Student: The target is a halobacterial output domain-containing protein from Halobacteria, with this sequence: MTKTDVVTSVVKAVAAQDGVEPAELDLLYEYIDPEILENLCDQEKGDWNFTFQYSDHQVTLTHEGQIFVDGVLHTTSVSTTGE
The binder is an antibody Fv, and its starting heavy and light chains are: VH: EVQLQESGPSLVKPSQTLSLTCSVTGDSMTYNHWSWIRKFPGNKLEYMGYIYNDELIYYHPSLKSRISITRDTSKNQYYLQLNSVTTEDTATYYCASSQRPVWGAGTTVTVSS VL: DIVLTQSPATLSVTPGDSVSLSCRASQSVLNFLHWYQQKSHESPRLLIKYANQLESGIPSRFSGSGSGTDFTLSINSVETEDFGMYFCQQEKKSPITFGGGTKLEIK

Here is the predicted structure of the unmutated complex.
């Protein structure tokens, strides 16, 4: 059961959407506490979606480990509890 | 209570590598951005970079070719390496957490022949 | 890089005076602007976060205002322990940058 790197995955997904390097993005922790994202991925079971603003984007994280940026799927590599 | 402490040499010769250690107590080093910041003579502050984890590391563009920031979570430490130093790298070096700012006491490093 | 310009470079005041310190950003940093105090031989201390939020443990005579590109740190009735350097810092965009500082000194 792996939930590491959700913060990294979110930053990389938004960078890919914008066609920029991660270093060019606003700092994620100014928009959401990274621990909140990590704790969501530690949940064992549940049917949930979590949406937050990061810069000019809506980012959605799902219980299935998907990351959507403005409705566009960018990764399935983030695992949630219960897989 | 989180506390940070820098350690390393106070004198480094030009062209050598500056290596500093930050020891963290009162926190497990998770979920935070662990930074290096330096203060030049004349009170100018420069943010050098941070490490969040091994895949999310940021370096100031002016330092990118010669800086490395790494961590050892088993020792609760993170590190600065700055290669090919010159006298312009003489500064007080601080380690700090960025998200919930806590600063170390700072260590003065002089680069001199 | 987002340049933060602080003014004045030096303020000479008597304890009991009220002062305002300016920080201007070269582009909008929204409210991701923080104020630090640094006394001689000490590490920086966070005073104000997110332009106007007083950090826990900081006296209420400190306050911050502004957004976007123009920010002000105010000290109402300066006390002797307030003398030292004051820096603004932006964290909206990498590289994280600091202002050049304002020195608050007696007289």
């Amino acid at each position: 059961m792996t939930k590491t790197d959700v913060v990294t995955s979110v930053v990389k997904a938004v960078a890919a959407q914008d066609g920029v390097e991660p270093a060019e993005l606003d700092l994620l922790y100014e928009y959401i506490d990274p621990e909140i994202l990590e704790n969501l991925c530690d949940q064992e079971k549940g049917d949930w979606n979590f949406t937050f603003q990061y810069s000019d984007h809506q980012v959605t994280l799902t219980h299935e480990g998907q990351i959507f940026v403005d409705g566009v799927l960018h990764t399935t590599s983030v695992s949630t509890t219960g897989e | 209570e989180v506390q940070l402490q820098e350690s390393g040499p106070s004198l480094v010769k030009p062209s050598q590598t500056l290596s500093l250690t930050c020891s963290v107590t009162g926190d497990s080093m998770t979920y935070n951005h662990w930074s290096w910041i330096r203060k030049f003579p004349g009170n100018k502050l420069e943010y050098m970079g941070y490490i969040y984890n091994d895949e999310l590391i940021y370096y100031h563009p002016s330092l990118k070719s010669r800086i490395s920031i790494t961590r050892d979570t088993s020792k609760n430490q993170y590190y600065l390496q700055l290669n090919s130093v010159t006298t312009e790298d003489t500064a007080t070096y601080y380690c700090a957490s960025s998200q919930r700012p806590v600063w170390g006491a700072g260590t003065t490093v002089t680069v001199s022949s | 890089d987002i340049v933060l310009t602080q003014s004045p470079a030096t303020l000479s005041v008597t304890p009991g005076d009220s002062v305002s310190l300016s920080c201007r950003a070269s582009q909008s940093v929204l409210n991701f602007l923080h104020w630090y105090q640094q006394k001689s031989h000490e590490s920086p201390r966070l005073l104000i976060k997110y332009a106007n939020q007083l950090e826990s443990g900081i006296p209420s005579r400190f306050s911050g205002s502004g957004s976007g590109t123009d920010f002000t740190l105010s000290i109402n009735s300066v006390e002797t322990e307030d003398f030292g350097m004051y820096f603004c810092q932006q964290e909206k965009k990498s590289p994280i940058t600091f202002g050049g500082g304002t020195k608050l000194e007696i007289k």
Where does it sit?

Tutor: It sits on a patch built from helices and the loops between them. The patch mixes greasy or aromatic residues (V7, V11, A23, L27, Y29, P34) with many acids (D5, D26, E30, E35, E38). In the starting model, heavy-chain Y52 reaches V7, P34 and E38, heavy-chain H33 meets Y29, and light-chain K92 pairs with D26. Numbers simply count along each chain, not by an antibody scheme. Every structure and every verdict here is computed; none is a laboratory measurement.

Student: Start in CDR-H2. What does heavy-chain N53→R do?

Tutor: This mutation is predicted to be harmful, so the template is unchanged. N53 hydrogen-bonds to target D5 and T8. The model can't place R53 with confidence, so those bonds can't be counted on. Probably the much longer, charged side chain fits poorly where a small polar one sat, even with an acid nearby.

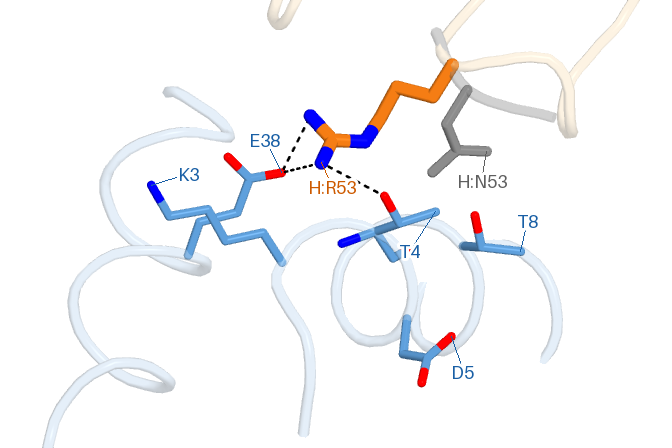
Heavy-chain N53→R, old side chain gray and new one orange, with target K3, T4, D5, T8 and E38 in blue. Dashes in these pictures mark polar contacts in a single prediction; the discussion ignores those that don't recur across predictions.

Student: Next is a pair, one in CDR-H1 and one in CDR-L1: heavy-chain H33→M + light-chain F32→Y. How does it fare?

Tutor: Harmful, by the prediction, and the template stays. H33 packs against target Y29, and F32 against E30 and Y31. Neither replacement gets a position the model is sure of, so the contacts offer no clear reason, and the pair can't say which mutation costs more.

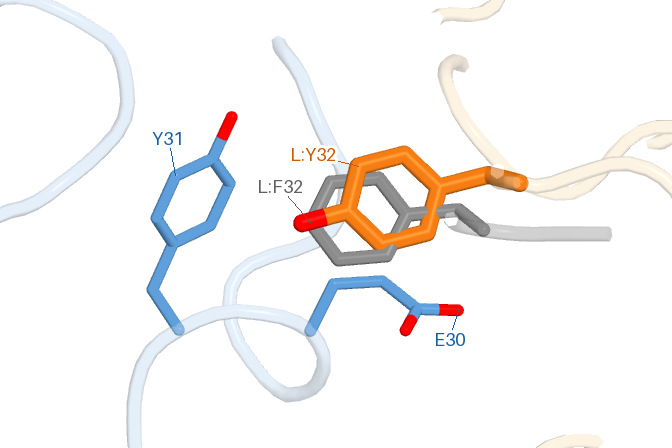
Light-chain F32→Y beside target E30 and Y31.

Student: And light-chain E91→S, in CDR-L3?

Tutor: That one is predicted to be helpful, and S91 joins the template. E91 packs on target L27 and Y29 and hydrogen-bonds to Y29, but its negative charge lies close to that of E30. S91 gives up those contacts and hydrogen-bonds to E30 instead. A likely reason is that a small, neutral polar group removes the repulsion between two acids.

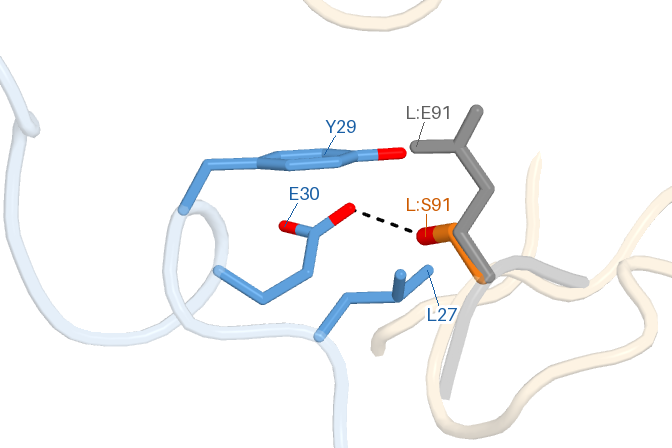
Light-chain E91→S beside target L27, Y29 and E30.

Student: Back to CDR-H1, with heavy-chain H33→Y alone?

Tutor: The variant is predicted to be very helpful, a large gain, and Y33 enters the template. Both side chains pack on target Y29, so the contact list looks the same. The larger aromatic ring of Y may simply cover this greasy, aromatic spot better than H does.

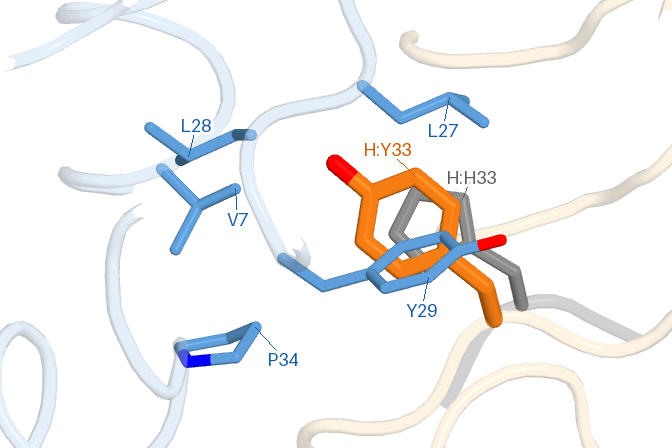
Heavy-chain H33→Y, with target V7, L27, L28, Y29 and P34.

Student: What if position 53 turns acidic: heavy-chain N53→D + light-chain F32→Y?

Tutor: The prediction calls this pair harmful, and the template holds. D53 keeps the hydrogen bond to target T8 but loses the one to D5, perhaps because two negative charges repel. Y32 still packs on E30 but no longer on Y31, and light-chain K92 stops packing on D26. A new salt bridge from heavy-chain E55 to K12 doesn't make up for it. The two mutations' shares can't be separated.

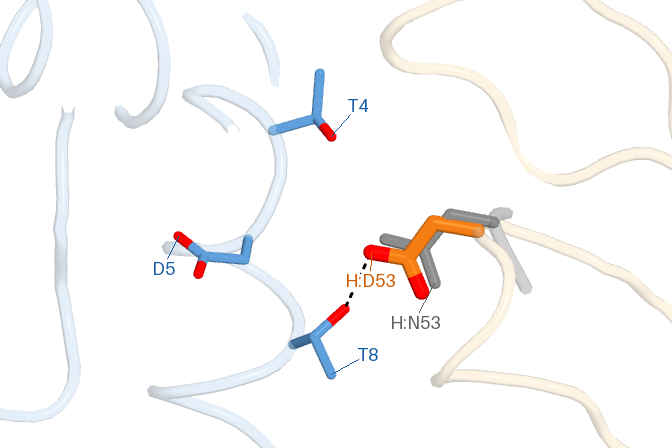
Heavy-chain N53→D, with target T4, D5 and T8.

Student: Then heavy-chain Y31→T + Y58→F, in CDR-H1 and CDR-H2?

Tutor: Together they are predicted to be harmless, with no real change, so the template isn't replaced. T31 still packs on target E35 and E38, as Y31 does, and F58 still packs on A23, as Y58 does. Heavy-chain S98 loses its packing on Y29, apparently at little cost. With the main contacts kept, a near tie is unsurprising.

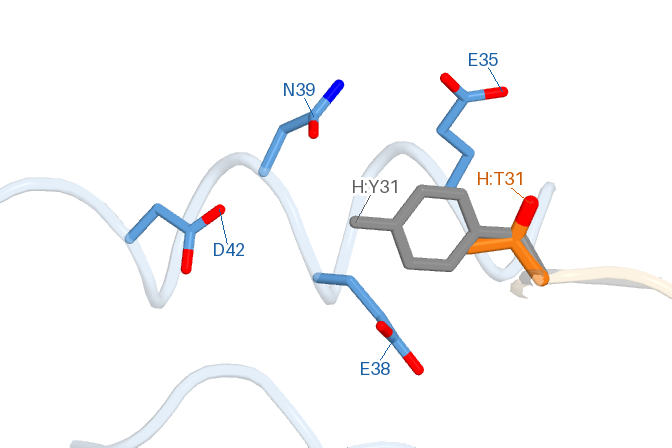
Heavy-chain Y31→T, with target E35, E38, N39 and D42.

Student: Suppose two aromatic positions change at once: heavy-chain Y33→L + Y52→W?

Tutor: Strongly harmful is the prediction, and the template stays. L33 still touches target Y29, and W52 still packs on V7 and P34, but the hydrogen bond from Y52 to E38 is gone. New contacts from heavy-chain E55 to K12 and from heavy-chain Q99 to D33 don't rescue the variant. Losing an aromatic ring at 33 and a polar contact at 52 may both matter; the pair can't divide the blame.

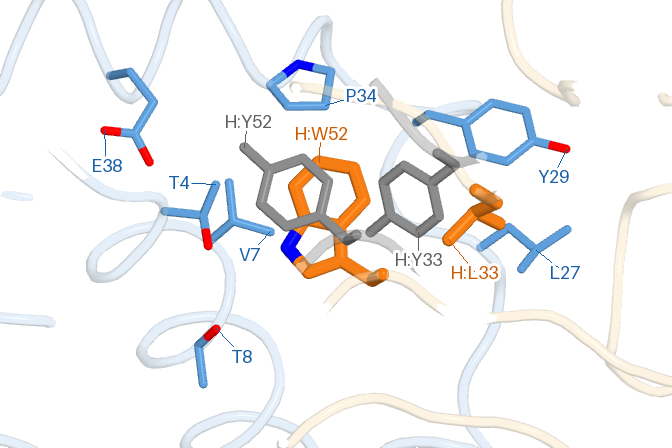
Heavy-chain Y52→W and Y33→L, with target T4, V7, T8, L27, Y29, P34 and E38.

Student: In CDR-H3, what about heavy-chain S98→D + Q99→N?

Tutor: This pair is predicted to be helpful, and both mutations go into the template. Old and new side chains alike pack on target Y29. Elsewhere, heavy-chain Y31 gains a hydrogen bond to N39, while heavy-chain Y50 loses its packing on L27. These shifts don't clearly explain the gain, and neither mutation can claim it alone.

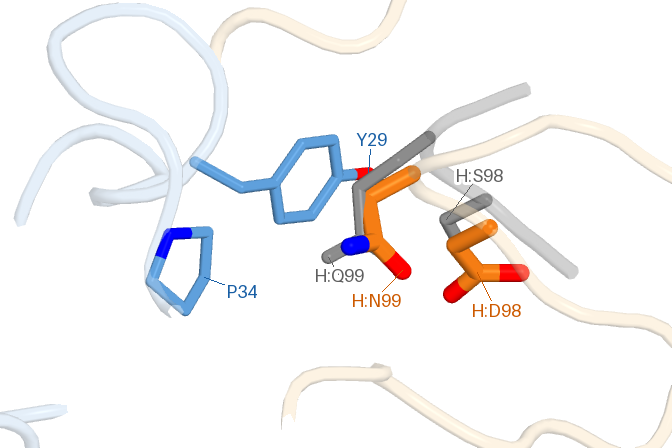
Heavy-chain Q99→N and S98→D beside target Y29 and P34.

Student: Now try greasy side chains in both loops, heavy-chain Y33→M + D98→V?

Tutor: The computed verdict is strongly harmful, and the template is kept. Both new side chains still pack on target Y29, so that contact alone doesn't secure a good result. The backbone hydrogen bond between light-chain K92 and L27 disappears, while heavy-chain E55 gains a salt bridge to K12. Flexible M may be a poorer partner for Y29 than an aromatic ring, but V98 changes too, so the cause stays open.

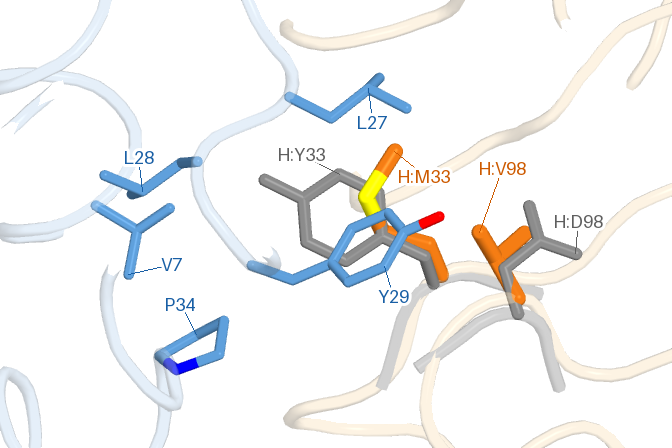
Heavy-chain Y33→M and D98→V, with target V7, L27, L28, Y29 and P34.

Student: A triple next: heavy-chain T30→N + Y58→F + light-chain S94→A?

Tutor: As a set, they are predicted to be helpful, and all three are carried forward. Yet the contacts hardly move. Position 30 has no steady target contact before or after, F58 packs on target A23 just as Y58 does, and position 94 only grazes A23 and L27 either way. The contacts don't explain the gain, and nothing here shows which mutation brings it.

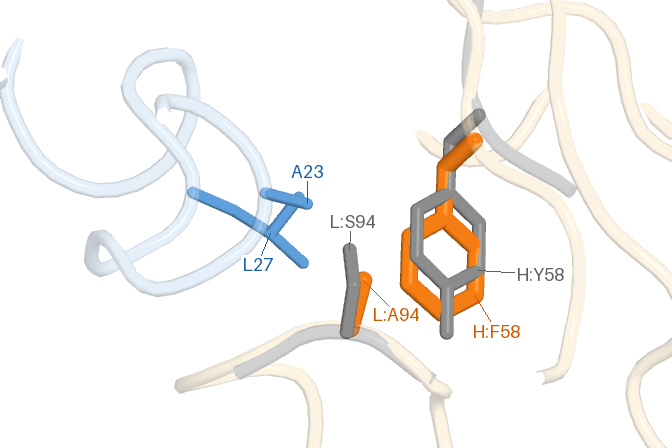
Light-chain S94→A and heavy-chain Y58→F, with target A23 and L27.

Student: And another triple, heavy-chain D98→L + R100→K + light-chain S91→E?

Tutor: Harmful, according to the prediction; the template doesn't change. L98 makes only slight contact with target Y29, where D98 packs. Position 100 has no steady contact with either side chain. E91 regains its hydrogen bond to Y29 but again sits near the like charge of E30, a plausible penalty that fits the earlier E91→S result. Light-chain K92 also loses its packing on D26 and its backbone bond to L27. Still, three mutations share the outcome.

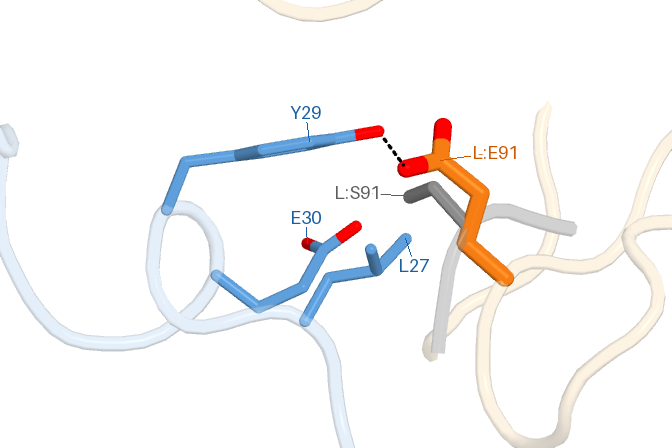
Light-chain S91→E beside target L27, Y29 and E30.

Student: What does heavy-chain Y31→S do by itself?

Tutor: It's predicted to be harmless, about level with the template, which stays. Y31 packs on target E35 and E38; S31 keeps only E35, and heavy-chain N53 loses its bond to D5. Such a small side chain doing about as well suggests that the bulk of Y31 adds little.

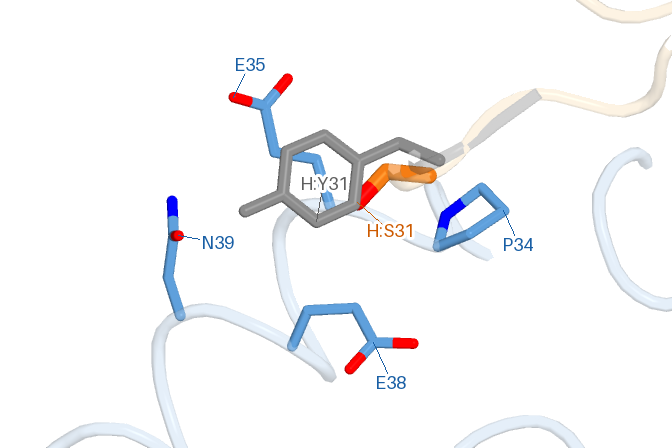
Heavy-chain Y31→S, with target P34, E35, E38 and N39.

Student: And heavy-chain Y33→F, which removes only a hydroxyl?

Tutor: The predicted effect is neutral, and the template remains. F33 packs on target Y29 just as Y33 does. The ring, rather than the hydroxyl, seems to be what counts here.

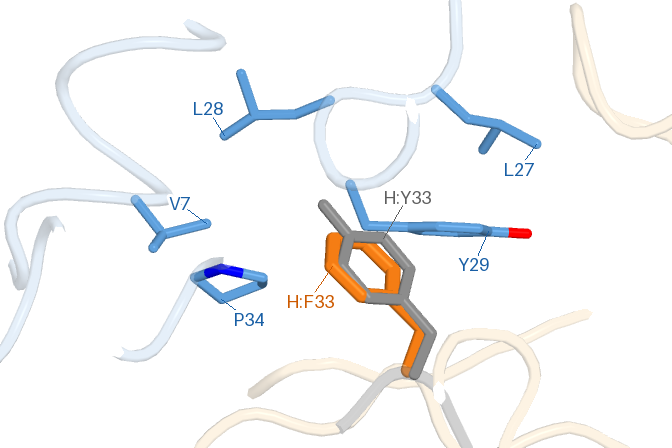
Heavy-chain Y33→F, with target V7, L27, L28, Y29 and P34.

Student: How about heavy-chain Y52→S + light-chain F32→Y?

Tutor: Strongly harmful, the model predicts, so the template stands. Y52 packs on target V7 and P34 and hydrogen-bonds to E38; S52 only grazes V7. Y32 keeps E30 but loses Y31, and light-chain K92 loses contacts with D26 and L27. New salt bridges, heavy-chain E55 to K12 and heavy-chain R100 to E35, don't compensate. S52 is probably too small to fill the space, though Y32 may contribute.

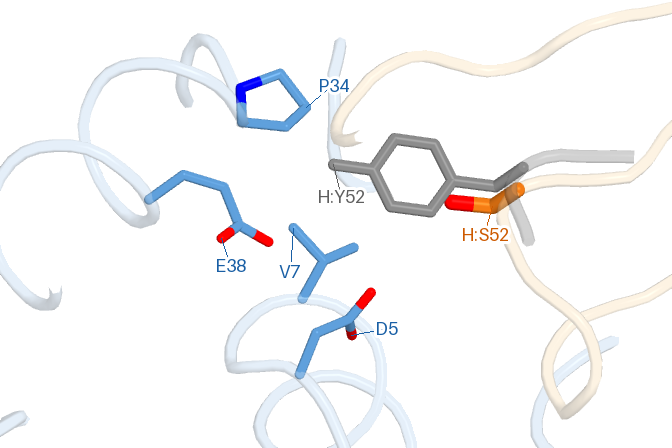
Heavy-chain Y52→S, with target D5, V7, P34 and E38.

Student: Position 33 once more, alone: heavy-chain Y33→I?

Tutor: This variant is predicted to be harmful, and the template is retained. I33 still packs on target Y29, but it has no aromatic ring. Being greasy is apparently not enough at this position.

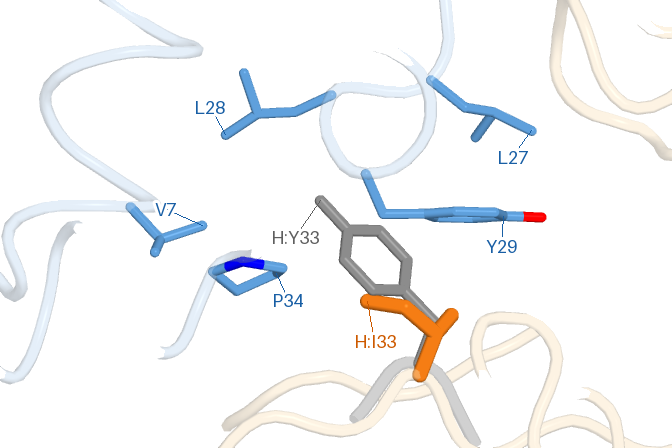
Heavy-chain Y33→I, with target V7, L27, L28, Y29 and P34.

Student: In CDR-H2, heavy-chain Y50→F?

Tutor: Harmless, on the prediction, with no change of template. Y50 makes only light contact with target L27, and F50 does the same, so the hydroxyl seems to matter little.

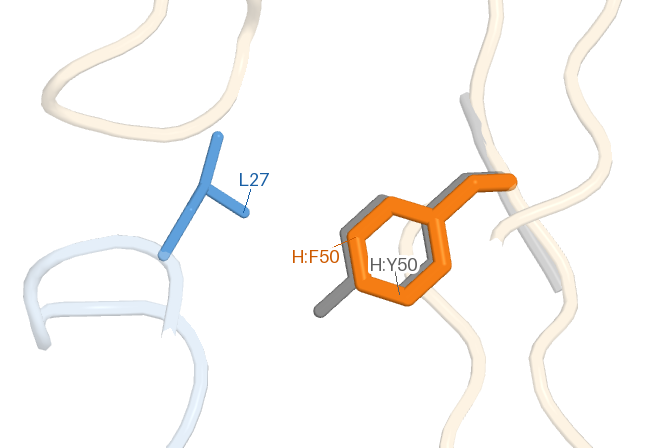
Heavy-chain Y50→F beside target L27.

Student: And heavy-chain Y31→I + D98→S?

Tutor: The pair is predicted to be strongly harmful, and the template stays put. I31 even adds P34 to its packing on target E35 and E38, and S98 still packs on Y29. Light-chain K93 loses its hydrogen bond to the backbone of E24. That hardly explains so large a drop, and the two mutations can't be told apart.

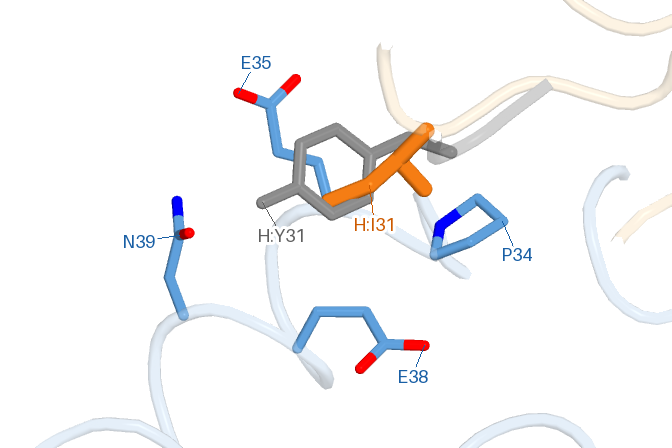
Heavy-chain Y31→I, with target P34, E35, E38 and N39.

Student: What about light-chain A94→L?

Tutor: It is predicted to be harmless, so A94 stays in the template. L94 packs on target A23 and L27, which A94 only grazes, but light-chain K92 loses its backbone bond to L27. The gain and the loss may cancel out.

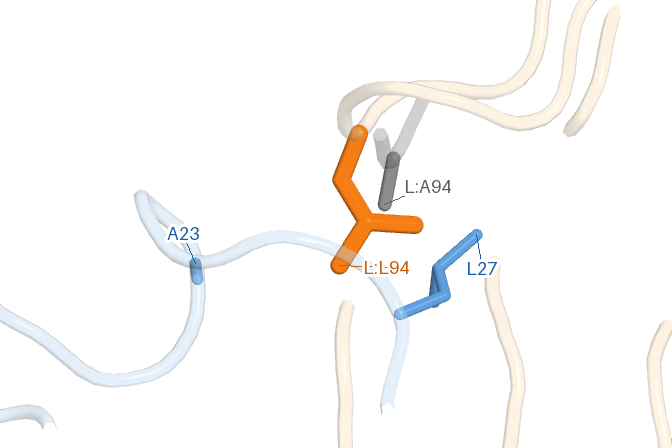
Light-chain A94→L beside target A23 and L27.

Student: So which design is the overall best?

Tutor: It's the template with heavy-chain T30→N, H33→Y, Y58→F, S98→D and Q99→N, plus light-chain E91→S and S94→A. It is predicted to be far better than the start. Its heavy and light chains are: VH: EVQLQESGPSLVKPSQTLSLTCSVTGDSMNYNYWSWIRKFPGNKLEYMGYIYNDELIFYHPSLKSRISITRDTSKNQYYLQLNSVTTEDTATYYCASDNRPVWGAGTTVTVSS VL: DIVLTQSPATLSVTPGDSVSLSCRASQSVLNFLHWYQQKSHESPRLLIKYANQLESGIPSRFSGSGSGTDFTLSINSVETEDFGMYFCQQSKKAPITFGGGTKLEIK

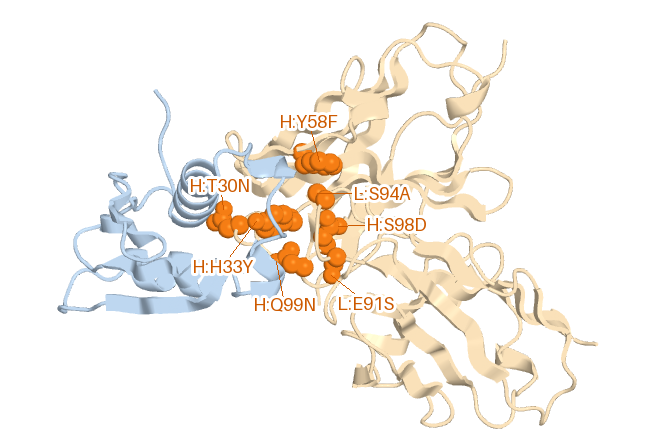
The whole final complex, target pale blue and binder pale orange, with the side chains that differ from the start as orange spheres.

Student: What does this target want from a binder?

Tutor: The predictions favor an aromatic ring at heavy-chain 33, against target Y29: Y and F do equally well, I alone is worse, and L and M appear only in losing pairs. They favor keeping Y at heavy-chain 52, which meets V7, P34 and E38, though W and S were each tried with a partner. At heavy-chain 53, beside D5 and T8, small, neutral N looks best; R alone is harmful, and D loses in a pair.

On the light chain, S91 avoids crowding E30 with another acid, and K92 offers D26 the opposite charge, though K92 itself is never varied. F32 seems worth keeping, since Y32 appears only in losing variants, always with a partner.

Heavy-chain D98 belongs to a helpful pair, and every variant replacing it does worse, but never in isolation. Other positions are more forgiving: heavy-chain 31 accepts S, heavy-chain 50 accepts F, and light-chain 94 accepts L. The main things to avoid are extra negative charge near the target's acids and the loss of aromatic rings at the center. Keeping a contact is no guarantee, since several losing variants still touch Y29.